Fitting a minibinder to a histidine kinase domain

A phenylalanine sits in a loop at one end of this binding site, beside helices lined with leucines, methionines and a few arginines. The target is a Bacteriovorax protein containing a signal transduction histidine kinase dimerisation/phosphoacceptor domain, and the binder is a helical miniprotein of 63 residues. Every structure here is computed, and every effect on binding is a judgment drawn from how a prediction model rates the interface, not a measurement.

Target sequence: MSTEENLISKSSLTEKNRELQRELDSARALIKKYEGIIADLQAENSSNLKKFSHDLASPLQILSMTIESLQDRAPEFSTTLDRMKRSTDNMIEIINSIRKLQKAMPATPSKELKVV

Starting binder sequence: SDDDDFTDPSFIAVLLALTGAIYGKSPDTQKKLLRKAIKIIDEEDDPFYKELKELLRYIMERI

Modelled complex:
């Protein structure tokens, strides 16, 4: 193999390597962009759920007690009031479960979940 | 189906409006919120929603 043919072959591989490097850099930049978008969406969703669960817990407890009072005072509506009570209590249980998860899962959960 | 009652947006909206009425500063504000709750379900033909409307009217009359 001549020295000229060897240099041309090496030059072609070097160009191919640089092209692959540029493609890798573009893919890495895109991955970082999507990772940033996902993190922002997760943080926004977590913040909205925390605000929702905190702001609704007390009002829903009061609604549940009000429904109980109506069950005593207006027995002619017992079927409707029973359904309202079950739905309200189910929402309270969901809220309580969300609040438990938020306490167990801090903003950077990977450090807490890997305790050995 | 009956399971949809827990996730029906109209039903949840009525429960939230009733919660808002409990926190109302005046009988007029409470009645306004209850009238809005009734209007949310006004076109529903399901017997459950018909009874719920009557219950909301019952509550409003006693404010």
């Amino acid at each position: 193999m001549s020295t000229e043919e060897n240099l041309i072959s090496k030059s072609s591989l070097t160009e191919k390597n640089r092209e692959l490097q540029r493609e890798l850099d573009s893919a890495r930049a895109l991955i970082k962009k999507y990772e940033g978008i996902i993190a922002d969406l997760q943080a926004e969703n977590s913040s909205n759920l925390k605000k929702f669960s905190h702001d609704l817990a007390s009002p829903l407890q009061i609604l549940s007690m009000t429904i109980e009072s109506l069950q005593d005072r207006a027995p002619e509506f017992s079927t409707t009031l029973d359904r309202m009570k079950r739905s309200t209590d189910n929402m309270i249980e969901i809220i309580n479960s969300i609040r438990k998860l938020q306490k167990a899962m801090p903003a950077t959960p990977s450090k807490e979940l890997k305790v050995v | 189906s009956d399971d949809d009652d827990f996730t029906d947006p109209s039903f949840i909206a009525v429960l939230l409006a009733l919660t808002g009425a409990i926190y109302g500063k005046s009988p007029d504000t409470q009645k306004k919120l209850l009238r809005k709750a009734i209007k949310i379900i006004d076109e529903e033909d399901d017997p459950f929603y018909k009874e719920l409307k009557e219950l909301l009217r019952y509550i409003m009359e006693r404010i």

At the outset, the binder's second helix lies against the target's Pro59, Leu63 and Met84, while its fourth covers Phe77, Thr80 and their neighbors. Each trial makes substitutions in the working design, the best binder so far, and is compared with it.

What happens when the binder takes isoleucine in place of Phe6, leucine in place of Phe48, lysine in place of Glu51 and serine in place of Leu55? It becomes a far poorer predicted binder, with no reliable placement on the target. Glu51 had hydrogen-bonded to the target's Thr80, and Leu55 had nestled among Phe77, Leu81 and Met84. Small, polar serine probably suits that greasy spot badly, though any of the substitutions could contribute.

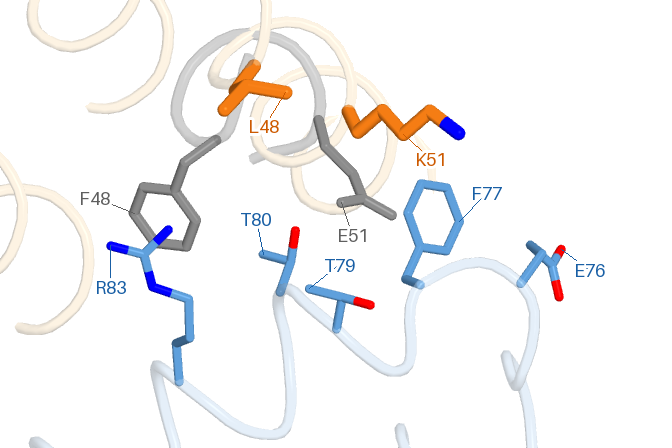
Lys51 and Leu48, laid onto the earlier pose near target Phe77, Thr80 and Arg83, with old side chains gray, new ones orange and target residues blue. Only one of the repeated predictions is pictured each time, with dashes for its possible hydrogen bonds; the description keeps to bonds found in a majority of the models.

What about tryptophan in place of Phe6, alanine in place of Glu54 and tryptophan in place of Tyr58? The variant is about level by the score and is not kept. Trp6 only grazes the target's Ser87 and Asn90, whereas Phe6 rested against Ser87. Ala54 still meets the target's Phe77, and Trp58 still covers Ala74 and Phe77.

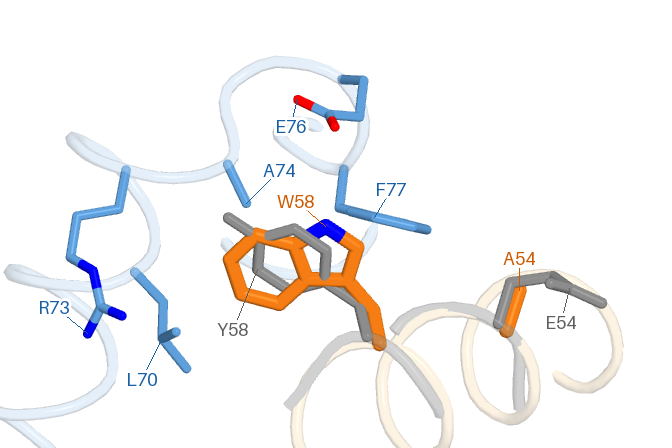
Trp58 and Ala54 near target Arg73, Ala74 and Phe77.

And alanine in place of Glu54 with tryptophan in place of Tyr58, on their own? This pair outperforms in silico and enters the working design. Both keep their target partners, and the binder's Phe11 gains contact with the target's Arg83. A broader ring and one less charge may suit the surroundings of Phe77. The comparison also suggests that Trp6 canceled this benefit in the previous trial.

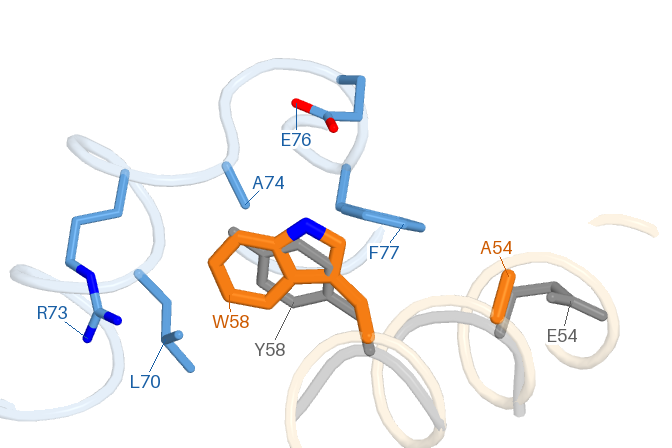
Trp58 and Ala54 with target Leu70, Ala74, Glu76 and Phe77.

How does the binder fare with tyrosine in place of Phe48, histidine in place of Leu52, isoleucine in place of Ala54 and aspartate in place of Arg62? It is greatly inferior by the score, and its docking becomes uncertain. Phe48 had lain against the target's Thr80 and Arg83, and Leu52 against Thr80. Adding polar groups at both may disturb a closely fitted patch.

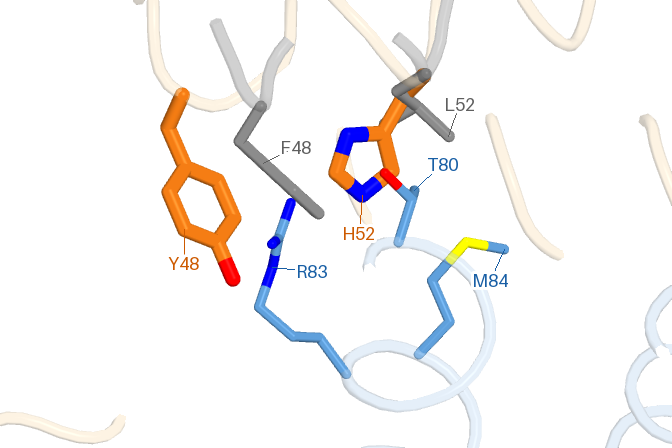
His52 and Tyr48 near target Thr80, Arg83 and Met84.

What comes of proline in place of Phe11, alanine in place of Leu18, and tyrosine in place of both Glu51 and Leu55? The set is predicted to diminish binding sharply, leaving no trustworthy pose. Phe11 had touched the target's Arg83, Met84 and Ser87, and Leu18 had touched Leu63. Both lose bulk, while tyrosine may crowd the space that Leu55 filled.

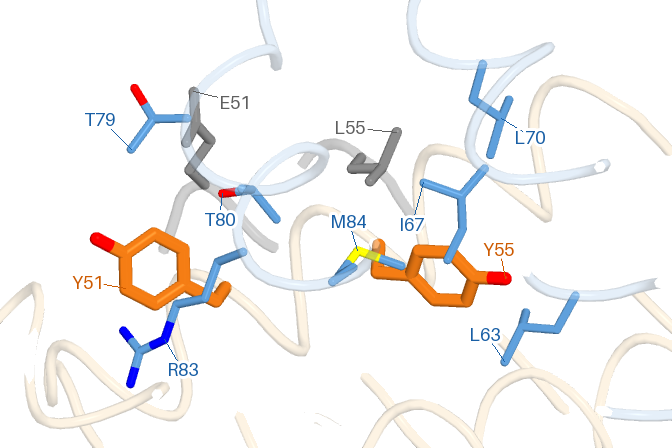
Tyr55 and Tyr51, laid onto the earlier pose near target Leu70, Thr80 and Met84.

What does glycine in place of Phe48 do alongside proline in place of Glu51? The variant underperforms in silico. Gly48 has no lasting target contact, Pro51 merely brushes the target's Phe77 and Thr80 without the hydrogen bond, and the binder's Ile59 leaves Leu70. Glycine and proline both tend to destabilize helices, which may compound the losses.

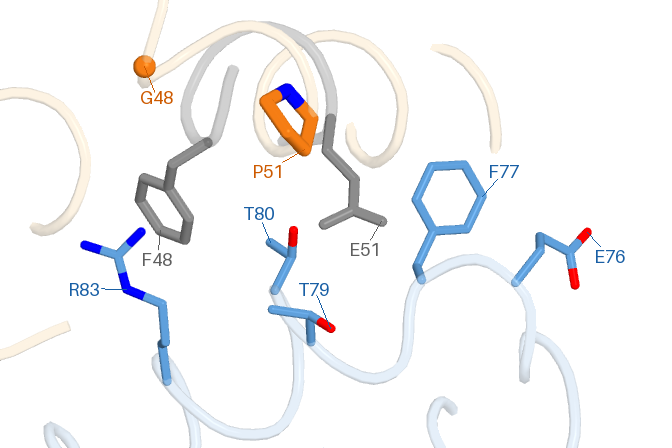
Pro51 and Gly48 near target Phe77, Thr80 and Arg83.

Suppose the binder has arginine in place of Phe6, isoleucine in place of Thr19 and phenylalanine in place of Tyr23? It is a better predicted binder, and all three carry forward. Position 19 shifts from the target's Pro59 to Leu63, which the binder's Leu15 also engages, and Phe23 keeps Pro59 and Ile62. Shedding hydroxyls on this nonpolar surface plausibly outweighs a drawback: Arg6 trades contact with the target's Met91 for a spot near the like-charged Arg86.

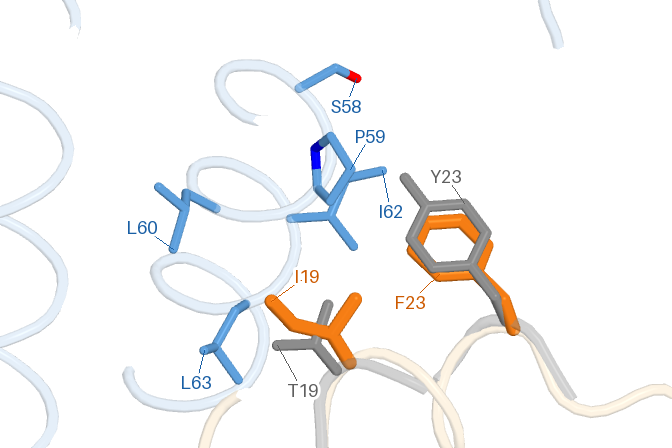
Phe23 and Ile19 near target Pro59, Ile62 and Leu63.

How about tryptophan in place of Arg6, with alanine in place of Val14? The result is inferior by the score. Trp6 removes the like-charge pairing and meets the target's Met91, while the binder's Asp5 gains a hydrogen bond to Ser87. Neither residue at position 14 holds a steady target contact, so the contacts leave the decline unexplained.

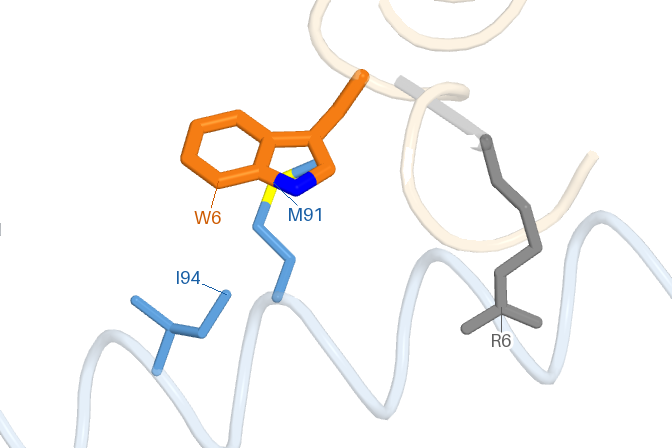
Trp6 near target Met91 and Ile94, with the old binder laid onto the new pose.

What follows from valine in place of both Leu15 and Trp58, glutamate in place of Phe48 and phenylalanine in place of Ala54? The design underperforms badly in silico and finds no dependable pose. Leu15 had reached the target's Leu63 and Met84, and Trp58 had covered Ala74 and Phe77. Valines may fall short of both patches, while position 48 swaps a ring for a charge.

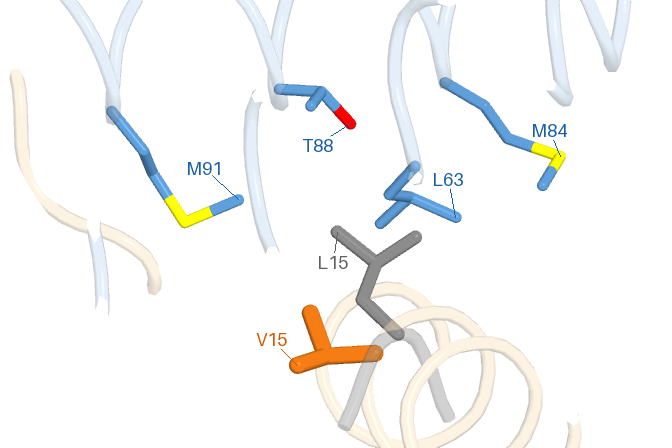
Val15, laid onto the earlier pose near target Leu63, Met84 and Met91.

What is the effect of lysine in place of Arg6, isoleucine in place of Phe11 and phenylalanine in place of Ala54? Together they are predicted to diminish binding. Lys6 makes no steady contact, and Ile11 only skims the target's Met84 and Ser87, where the ring had rested. That looser fit may be the cost, since Phe54 retains the target's Phe77 and the binder's Leu15 gains Ser87 and Met91.

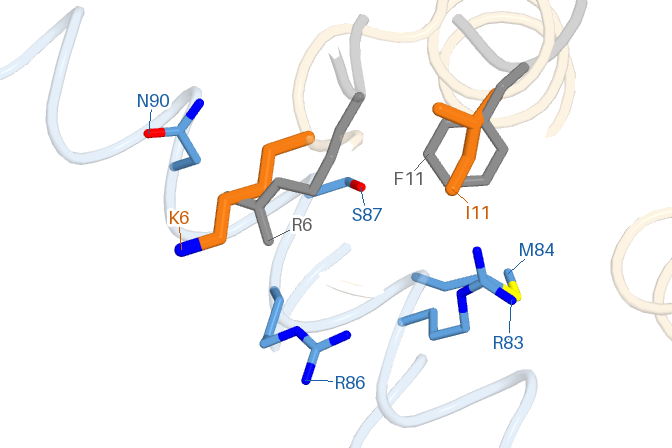
Ile11 and Lys6 near target Met84, Arg86 and Ser87.

What about tryptophan in place of Arg6, methionine in place of Leu15, glutamate in place of Ile22 and isoleucine in place of Leu52? This combination is predicted to boost binding and becomes the working design. Trp6 now settles among the target's Leu60, Leu63, Ser87, Thr88 and Met91, hydrogen-bonding to the Ser87 backbone. Met15 keeps Leu63 and Met84, Glu22 gives up Leu63 but hydrogen-bonds to Thr66, and Ile52 moves from Thr80 to Met84. Earlier tryptophans at position 6 never sat this way, so the fit seems to depend on the accompanying substitutions.

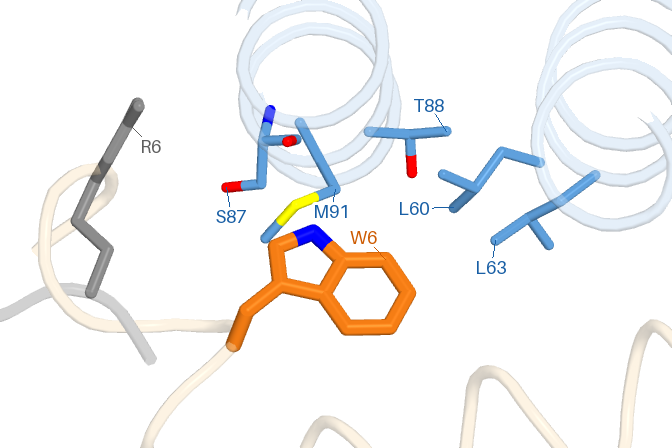
Trp6 with target Leu60, Leu63, Ser87, Thr88 and Met91, the old binder laid onto the new pose.

How does the design respond to glutamate in place of Asp2, asparagine in place of Leu18 and leucine in place of Phe48? It is a much poorer predicted binder, with no credible docking. Asp2 had formed salt bridges with the target's Arg83 and Arg86. Glutamate preserves that charge, so suspicion falls more on polar asparagine facing the target's Leu63 and on losing the ring over Thr80, Arg83 and Met84.

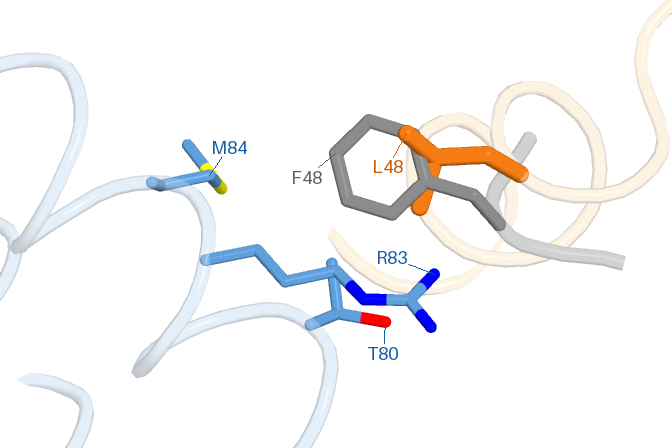
Leu48 near target Thr80, Arg83 and Met84.

What do alanine in place of Val14, threonine in place of Phe23 and lysine in place of Arg57 bring? Predicted binding is essentially unchanged, and the working design stays. Thr23 still reaches the target's Ile62, so a ring appears optional there, although the binder's Glu22 loses its hydrogen bond to Thr66. Positions 14 and 57 remain without steady target contacts.

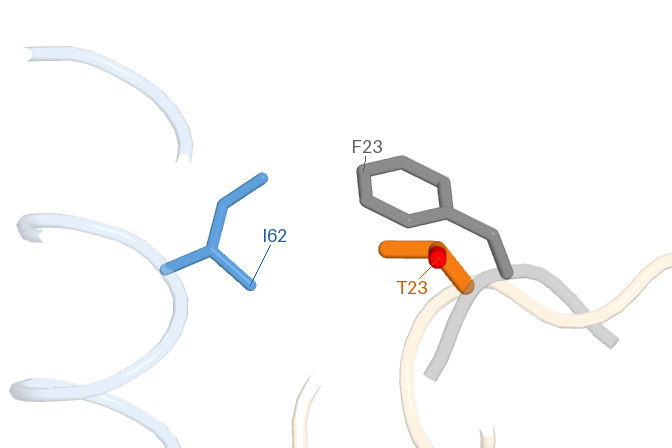
Thr23 beside target Ile62.

And alanine in place of Leu33, together with lysine in place of Arg57? This variant is inferior by the score. Neither position steadily touches the target, yet the binder's Trp6 slips toward the target's Ile94, losing Leu60, Leu63 and the backbone hydrogen bond. Since Lys57 was tolerated in the previous combination, the likelier cause is that Leu33 helps the binder hold its shape.

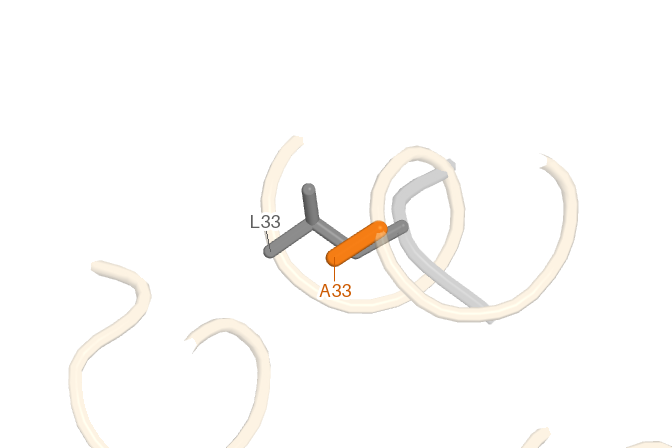
Ala33, with no target residue close enough to draw.

What happens with aspartate in place of both Ser1 and Glu22, and leucine in place of Ile19? The variant roughly ties in silico and is set aside. Asp1, like the serine, only grazes the target's Arg83, and Asp22 preserves the hydrogen bond to Thr66. Leu19 adds the target's Ile62 while the binder's Leu18 loses Leu63, perhaps an even exchange.

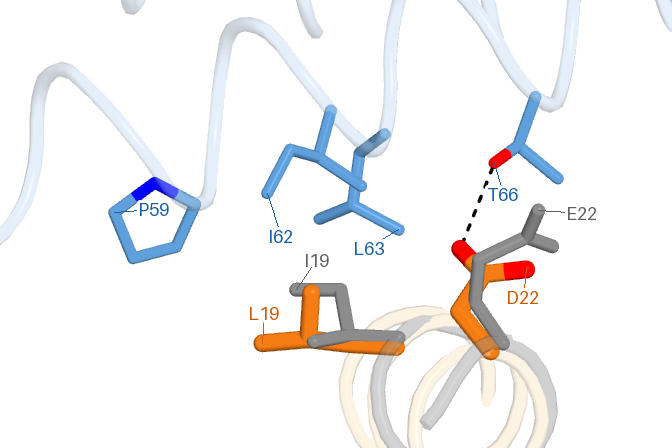
Leu19 and Asp22 near target Pro59, Ile62, Leu63 and Thr66.

How do glutamine in place of Asp2, asparagine in place of Phe11 and glutamate in place of Phe48 fare? They are predicted to diminish binding severely, and the pose becomes unreliable. Neutral glutamine cannot keep the salt bridges to the target's Arg83 and Arg86. The rings that lay against Ser87 and Met84 also give way to polar groups, probably a further cost.

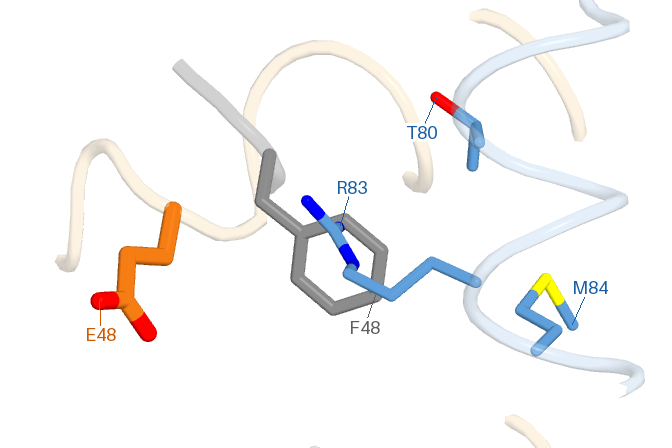
Glu48 near target Thr80, Arg83 and Met84.

What of aspartate in place of Leu55 and valine in place of the binder's Ile59? The pair underperforms by a wide margin in silico, with no convincing pose. Aspartate would bury a charge among the target's Phe77, Leu81 and Met84, a likely penalty, and valine has less reach toward Leu70.

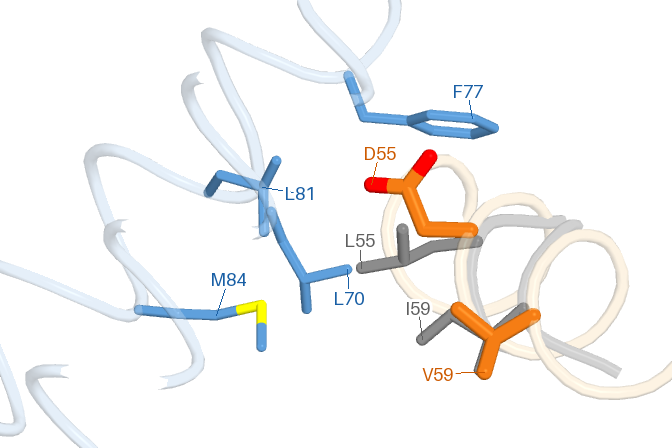
Asp55 and Val59, laid onto the earlier pose near target Leu70, Phe77, Leu81 and Met84.

What results from tyrosine in place of Phe48, threonine in place of Ile52 and isoleucine in place of Leu55? The design is far inferior by the score and cannot be placed with confidence. All three original side chains touched the target's Met84. Added hydroxyls and altered branching are modest changes, suggesting that this patch is particular about polarity, shape or both.

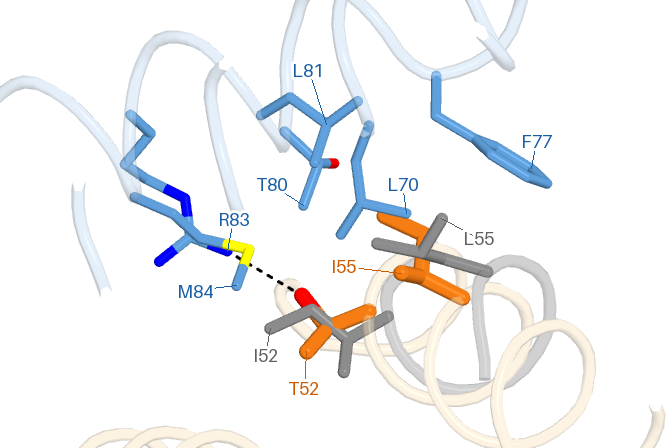
Ile55 and Thr52 near target Phe77, Leu81 and Met84.

The best design overall carries Trp6, Met15, Ile19, Glu22, Phe23, Ile52, Ala54 and Trp58. It is a far better predicted binder than the starting design, with a confidently modelled interface.

Final binder sequence: SDDDDWTDPSFIAVMLALIGAEFGKSPDTQKKLLRKAIKIIDEEDDPFYKEIKALLRWIMERI

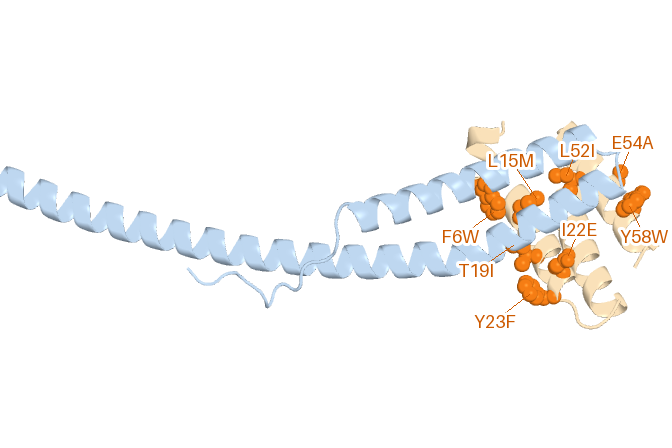
The final complex, with the target pale blue, the binder pale orange and side chains that differ from the start as orange spheres.

So what does this target want from a binder? The predictions favor close nonpolar cover from the target's Phe77 to Met84, supplied by the binder's Phe48, Ile52 and Leu55, with small Ala54 and broad Trp58 beside the loop and Ile59 reaching Leu70. Every variant that replaces Phe48 or Leu55 fares worse, though always with other substitutions present.

Around the target's Leu63, they favor hydrophobic side chains at binder positions 15, 18 and 19, a ring at 11 against Ser87, and tryptophan at 6 provided it can settle between Leu60 and Met91. Polar contacts belong at the margins: the binder's Asp2 and Asp5 at the target's Arg83, and an acid at 22 by Thr66. The predictions argue against charged or polar groups in the nonpolar center, proline or glycine in the contact helices, and trimming the binder's Leu33, which may support the interface from a distance.